# Swaps in a nanobody against a helix-turn-helix regulator

The target is a helix-turn-helix transcriptional regulator from Bacillota, or possibly one domain of it.

Target sequence: MKRLRLIKARKSRGWTQAQTADKLGITPSFYGMIEQGARNPRLPLALAMEALFGLPASELFPDLFFGNKPNVTLPSMGHDATDKHADALDATGTE

Starting nanobody, numbered sequentially along the chain: EVQLVESGGGVVQPGGSLRLSCVASRIDYKLPAVAWYRQTPGNQRDWLATIIGNVYINYADSVKGRFTVSRDNAKNTVYLQMNSLRPEDTALYYCRDTINDYWGQGTLVTVSS

Predicted structure:
Amino acid sequence: MKRLRLIKARKSRGWTQAQTADKLGITPSFYGMIEQGARNPRLPLALAMEALFGLPASELFPDLFFGNKPNVTLPSMGHDATDKHADALDATGTE
Amino acid sequence: EVQLVESGGGVVQPGGSLRLSCVASRIDYKLPAVAWYRQTPGNQRDWLATIIGNVYINYADSVKGRFTVSRDNAKNTVYLQMNSLRPEDTALYYCRDTINDYWGQGTLVTVSS
């Protein structure tokens, strides 16, 4: 499910997905998947996105808080996932 | 208007270490989100590392294990510790405030024998 508040927050700042990914130090593909709800940020990235957009995680990722997800503790989002590949920009892909 | 200032660049032998610093020109301006880049002549700027807040840190594969980014909140300073330097690390190094897109002037690092 698309994370519409996250998408609106990015667009209101005039940022592309690629620019936003660059600001976070992740790939544009991974950032795009986060916006589409196909991937979830681990807690450090979720906190970075709160800082970047000035919005709480409950607004940026409402499906993680209010969706029909299995037993996910709300303070500890992204416990199980390693996103090392998606958390790092490729050295050849930096601006 | 805020300016970022890099320092700590210089000439070092292969295998050596340098620590770069990034500060804001205004002491009351916090640096919540900082990224380091480097650029060689005729090439695009390469992203190296990002630090956001106190817990989010990410590195380019090319420098992972050799470079460490950190912050000292009391001094409002972000550091890039560069170890095991190689001639190919020779570049102009920049810090960037990624929220407001402020850049520094760059500090030159030269690694040569």

All structures and outcomes here are computed predictions rather than measurements.

## Tyr59Glu + Asp101Asn

In the binder, CDR2 residue Tyr59 has no lasting target contact, while CDR3 residue Asp101 forms a salt bridge with target Lys23. The double swap is predicted to reduce affinity, so the starting design remains the running best.

No reliable binding pose emerges. Neutralizing Asp101 plausibly costs its attraction to the lysine, though neither swap is tested alone.

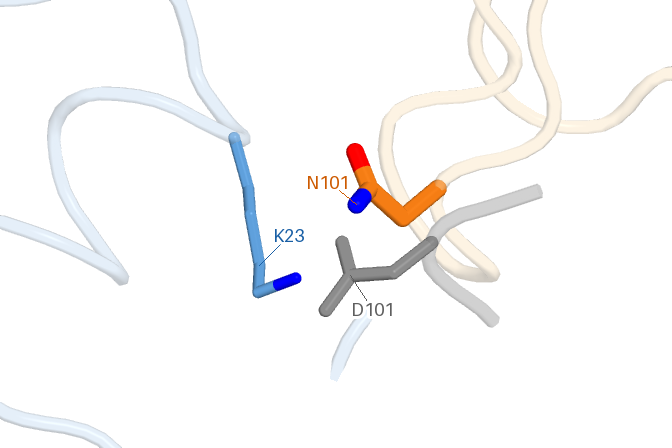
Asp101Asn beside target Lys23, with the old side chain gray, the new one orange and the target blue. Dashes in these pictures mark polar contacts in a single prediction; a bond that most other predictions lack is treated as absent in the text.

## Pro32Ala + Val55Tyr

Binder Pro32, in CDR1, makes no consistent contact; Val55, in CDR2, rests against target Pro44. In this model, the pair appears to leave the binder better at binding, and both swaps are kept.

The pose shifts, and Tyr55 meets target Ala91 while Ala32 stays uninvolved. The ring's longer reach may help, but either swap could be responsible.

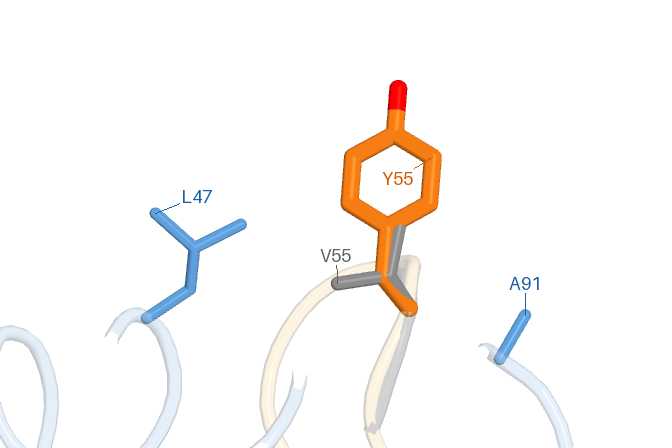
Val55Tyr near target Leu47 and Ala91, with the old binder overlaid on the new pose.

## Tyr59Phe + Thr98Lys

Binder Tyr59 now grazes target Asp83. Thr98, in CDR3, lies against target Lys23, with hydrogen bonds involving each residue's backbone. From what the model says, the pair likely diminishes binding greatly, and it is dropped.

The candidate cannot be placed with confidence. Repulsion between the new lysine and target Lys23 is one possible cause.

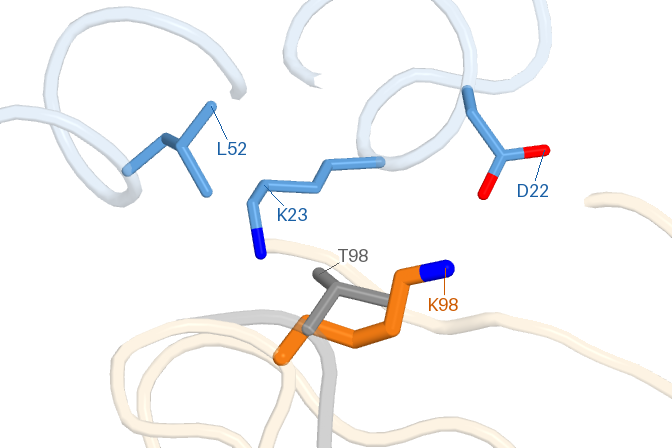
Thr98Lys with target Asp22, Lys23 and Leu52.

## Tyr59Lys + Asp101Leu

These swaps replace binder Tyr59, which brushes target Asp83, and Asp101, the charged partner of target Lys23. Computationally, the candidate binds very unfavorably compared with the running best and is discarded.

Its pose is uncertain. Both candidates lacking Asp101 fare poorly, suggesting that the salt bridge matters, but both also put a charge at position 59.

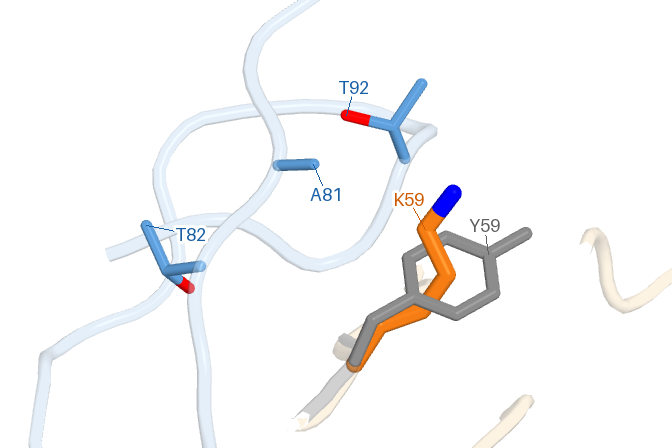
Tyr59Lys overlaid on the earlier pose, near target Ala81, Thr82 and Thr92.

## Asn54Asp

Binder Asn54, in CDR2, has no regular partner on the target. The swap is predicted to be roughly neutral for affinity and is not adopted.

Asp54 also finds no partner. As the pose shifts, binder Tyr55 gains contact with target Leu47, while binder Ile52 leaves target Leu24 and Thr98 loses its bond to the target Lys23 backbone. These changes may offset each other.

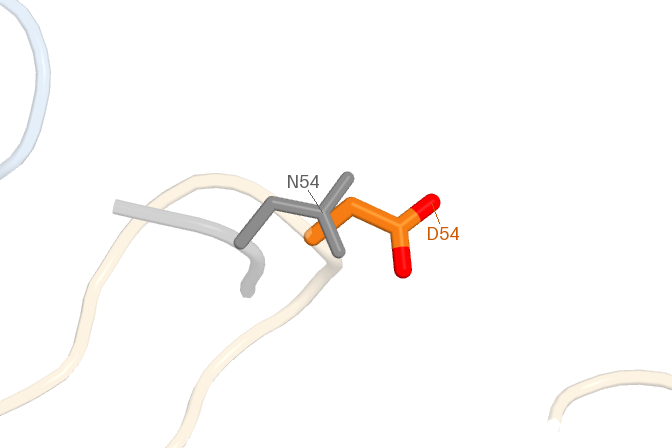
Asn54Asp, with no target residue close enough to draw.

## Thr50Ser

Binder Thr50, in CDR2, lightly touches target Lys23, Leu24 and Gly25. In this model, serine appears to leave the binder far worse at binding, so threonine stays.

No dependable pose is found. Serine keeps the hydroxyl but lacks the methyl group, which may fill space or orient that hydroxyl.

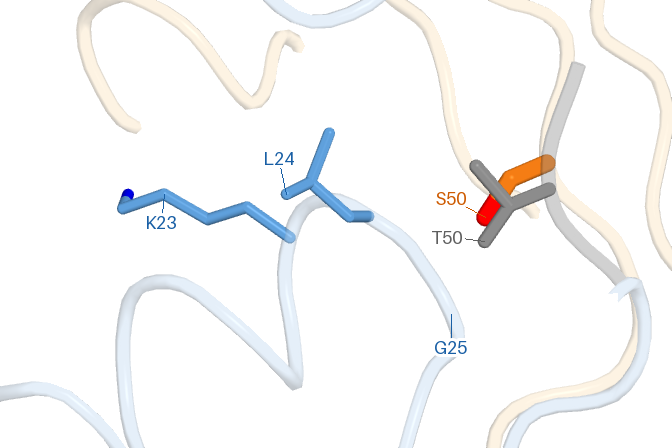
Thr50Ser beside target Lys23, Leu24 and Gly25.

## Ile57Arg

Binder Ile57, in CDR2, just reaches target Thr94. From what the model says, arginine likely enhances binding, and it joins the running best.

The pose shifts, but Arg57 holds no steady contact, so the contacts do not explain the gain.

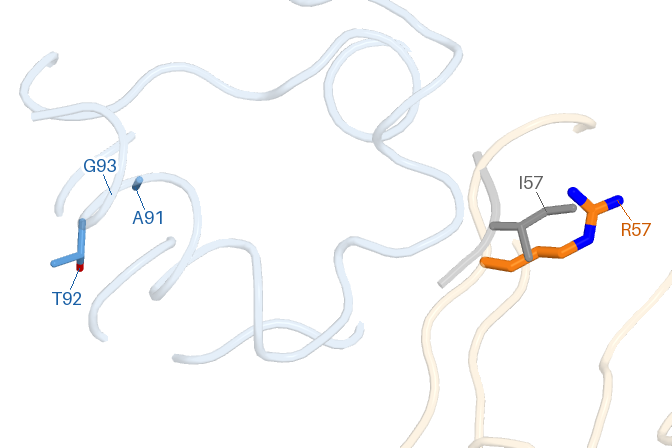
Ile57Arg near target Ala91, Thr92 and Gly93.

## Asn54Asp + Thr98Leu

Binder Asn54 has no lasting contact, while Thr98 packs against and hydrogen-bonds to target Lys23. Computationally, this candidate binds favorably compared with the running best, and both swaps are carried forward.

Leu98 keeps the packing and the bond from its own backbone; Asp54 remains unengaged. Binder Thr50 gains a hydrogen bond to the target Lys23 backbone. Binder Asn58 gains one to the target Leu24 backbone and settles against target Gly25, while binder Ile52 loses contact with Leu24.

Since Asn54Asp alone is about neutral on an earlier design, Leu98 is the likelier contributor, perhaps because it suits the hydrocarbon stem of the lysine.

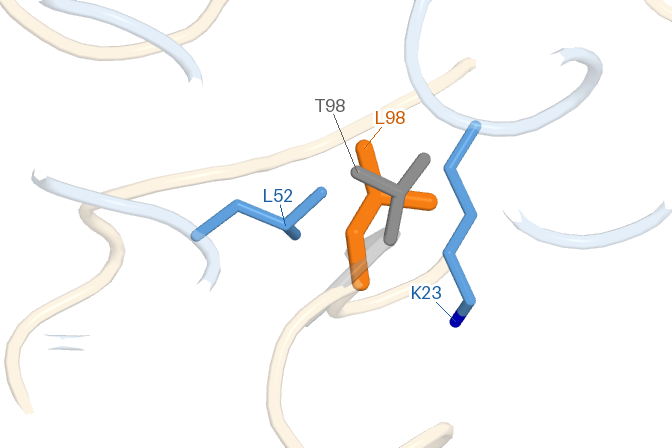
Thr98Leu with target Lys23 and Leu52.

## Thr50Ile + Leu98Ile

Binder Thr50 and Leu98 both hydrogen-bond to target Lys23, and Leu98 also packs against it. The double swap is predicted to reduce affinity sharply and is rejected.

The pose is unresolved. Ile50 has no hydroxyl to offer, and Ile98 branches closer to the backbone than leucine; either could spoil the fit.

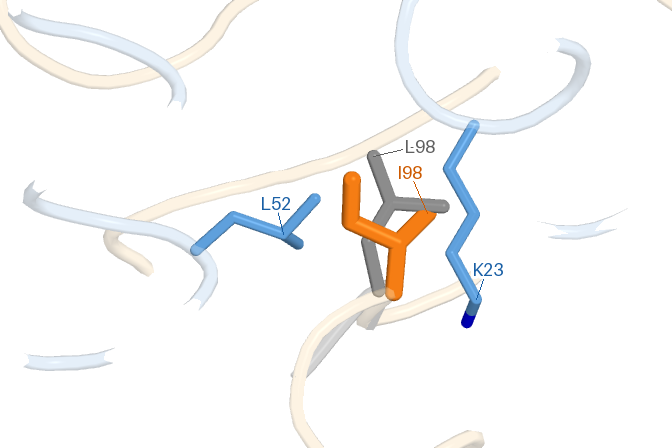
Leu98Ile overlaid on the earlier pose, with target Lys23 and Leu52.

## Arg96Glu + Leu98Asp

Binder Arg96, in CDR3, forms a salt bridge with target Asp22 but sits near the like-charged target Lys23, against which Leu98 rests. In this model, the pair appears to leave the binder much worse at binding, and neither swap is kept.

No trustworthy pose results. Any attraction to Lys23 may be outweighed by repulsion from Asp22 and the loss of nonpolar packing.

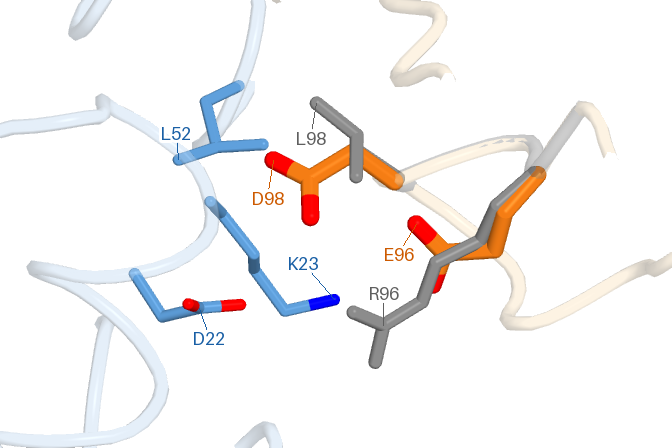
Arg96Glu + Leu98Asp overlaid on the earlier pose, with target Asp22, Lys23 and Leu52.

## Ala33Thr + Ile52Leu

Binder Ala33, in CDR1, skims target Leu52, and CDR2 residue Ile52 sits against target Ala48 in a helix. From what the model says, the pair likely diminishes binding severely, and it is set aside.

The new contacts are uncertain. Extra bulk at 33 or altered branching at 52 may fit the helix poorly.

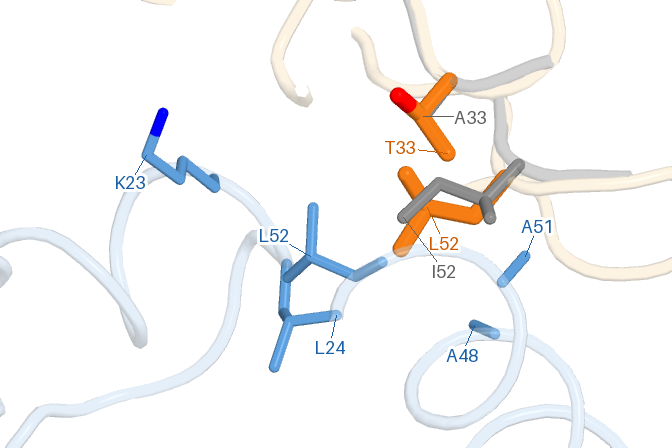
Ala33Thr + Ile52Leu overlaid on the earlier pose, near target Leu24, Ala48 and Leu52.

## Thr50Ser + Tyr56Leu

Binder Thr50 bonds to the target Lys23 backbone. Tyr56, in CDR2, bonds to the target Leu24 backbone and nestles among target Leu24, Pro44, Leu45 and Ala48. Computationally, the candidate binds far less favorably than the running best, which stands.

In a shifted pose, Ser50 loses steady contact and Leu56 retains only Ala48. Binder Ile52 regains target Leu24, but framework Tyr37 loses its bond to target Asp22, and binder Trp47 and Asn58 lose interactions with target Gly25. Thr50Ser is costly alone, so the share due to Leu56 is unclear.

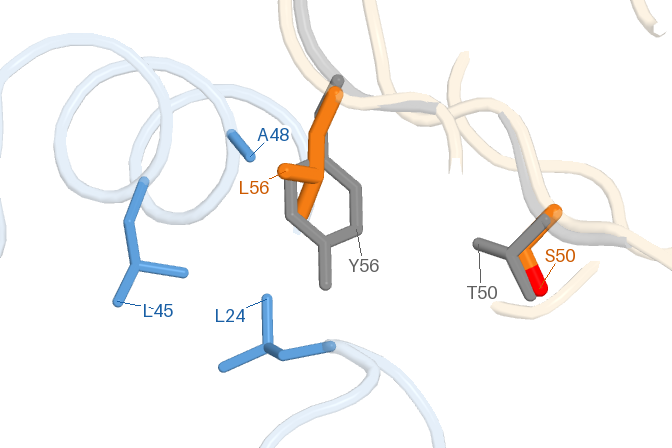
Thr50Ser + Tyr56Leu with target Leu24, Leu45 and Ala48, the old binder overlaid on the new pose.

## Ile52Asn

Binder Ile52 presses against target Ala48. The swap is predicted to reduce affinity greatly, so isoleucine is retained.

No convincing pose forms. A polar amide probably suits this nonpolar patch poorly, giving up water without finding hydrogen-bond partners.

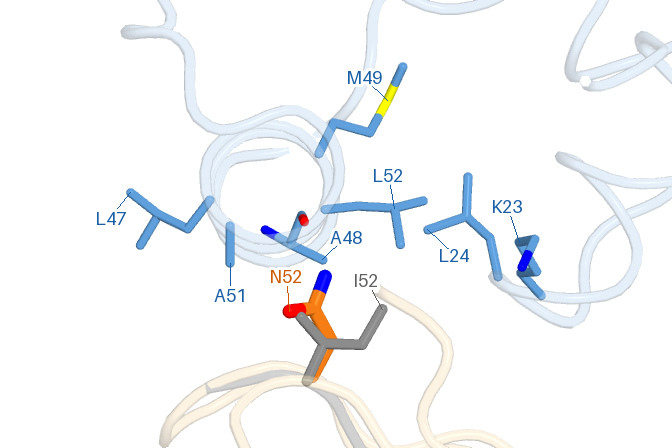
Ile52Asn overlaid on the earlier pose, near target Leu24, Leu47, Ala48 and Leu52.

## Tyr56Trp

Binder Tyr56 contacts target Leu24, Pro44, Leu45 and Ala48. In this model, tryptophan appears to leave the binder worse at binding, and tyrosine stays.

Trp56 keeps the hydrogen bond to the Leu24 backbone but trades packing on Leu24 for target Ile26. Binder Ile52 regains target Leu24, while binder Tyr37, Trp47 and Thr50 lose their interactions with target Asp22, Gly25 and Lys23, respectively. The larger ring seems to shift the pose at their expense.

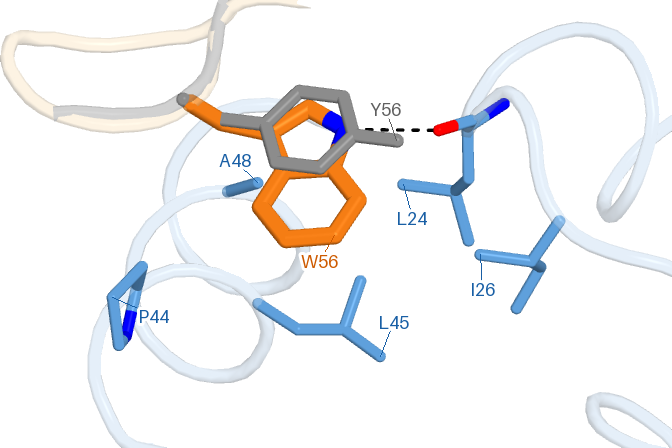
Tyr56Trp among target Leu24, Ile26, Pro44, Leu45 and Ala48, the old binder overlaid on the new pose.

## Thr50Val

Binder Thr50 hydrogen-bonds to the target Lys23 backbone. From what the model says, valine likely diminishes binding greatly, and it is not kept.

The pose shifts, Val50 only grazes target Lys23 and Leu24, and binder Asn58 loses its bond to target Leu24 and its packing on Gly25. Valine mimics threonine's shape without the hydroxyl. Together with the serine result, this suggests that both methyl and hydroxyl matter.

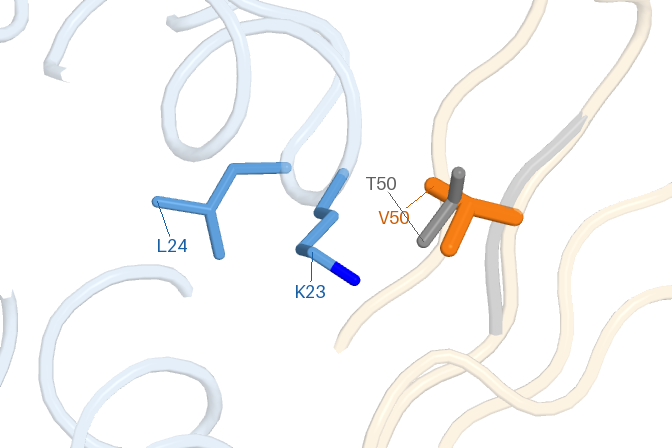
Thr50Val beside target Lys23 and Leu24, the old binder overlaid on the new pose.

## Ile52Thr + Leu98Phe

Binder Ile52 and Leu98 rest against target Ala48 and Lys23, respectively. Computationally, the candidate binds very unfavorably compared with the running best and is dropped.

Its placement is unreliable. Added polarity at 52 would echo the asparagine result, though a bulky ring at 98 could also interfere.

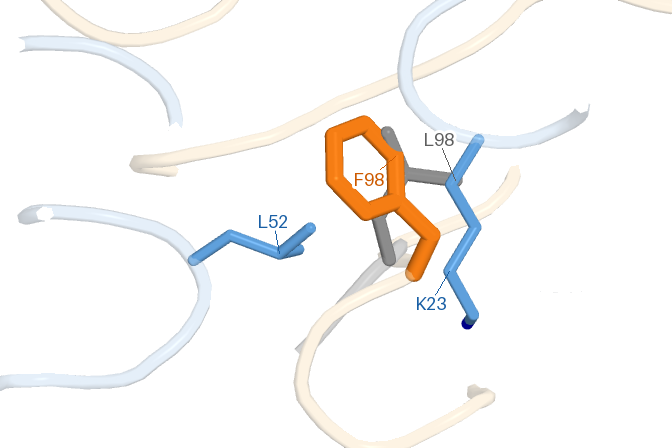
Leu98Phe overlaid on the earlier pose, with target Lys23 and Leu52.

## Tyr29Phe

Binder Tyr29, in CDR1, makes no persistent target contact. The swap is predicted to enhance affinity and is kept.

Phe29 has no steady contact either, but the pose shifts and binder Asp101 gains a hydrogen bond to target Trp15. The benefit is presumably indirect.

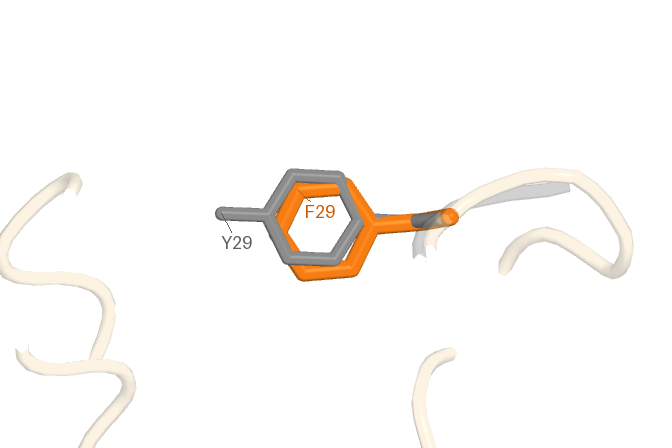
Tyr29Phe, with the old binder overlaid on the new pose and no target residue close enough to draw.

## What the predictions favor

The best design carries Tyr29Phe + Pro32Ala + Asn54Asp + Val55Tyr + Ile57Arg + Thr98Leu. It is predicted to bind far better than the start, with a confidently modelled interface.

Final sequence: EVQLVESGGGVVQPGGSLRLSCVASRIDFKLAAVAWYRQTPGNQRDWLATIIGDYYRNYADSVKGRFTVSRDNAKNTVYLQMNSLRPEDTALYYCRDLINDYWGQGTLVTVSS

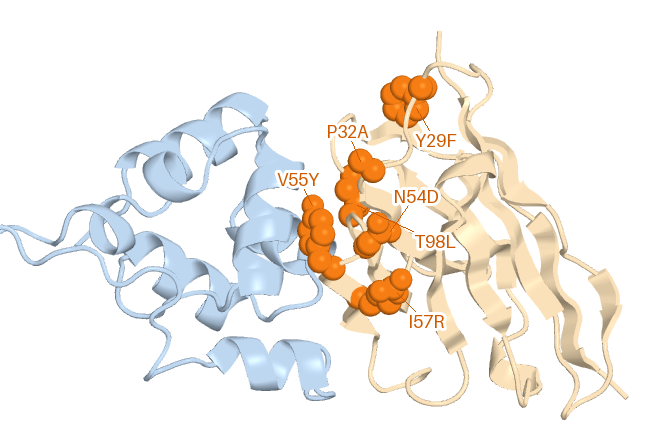
The final complex, with the target pale blue, the binder pale orange and the changed side chains as orange spheres.

The predictions favor a binder that hydrogen-bonds to the target backbone from Lys23 to Gly25, using Thr50, Tyr56 and Asn58. Framework Tyr37 and Trp47 support this grip at target Asp22 and Gly25. The target's helical surface from Pro44 to Leu52 suits nonpolar and aromatic side chains, supplied by binder Ile52, Tyr55, Tyr56 and Ile99. Target Lys23 appears best met by both packing and opposite charge, from binder Leu98 and Asp101.

Single swaps argue against losing either the methyl or the hydroxyl at binder position 50, placing a polar amide at 52, or enlarging the ring at 56. Paired swaps suggest, less firmly, avoiding charge at 98, charge reversal at 96 and loss of the acid at 101. Predicted gains come mostly from candidates that preserve this core and vary its surroundings.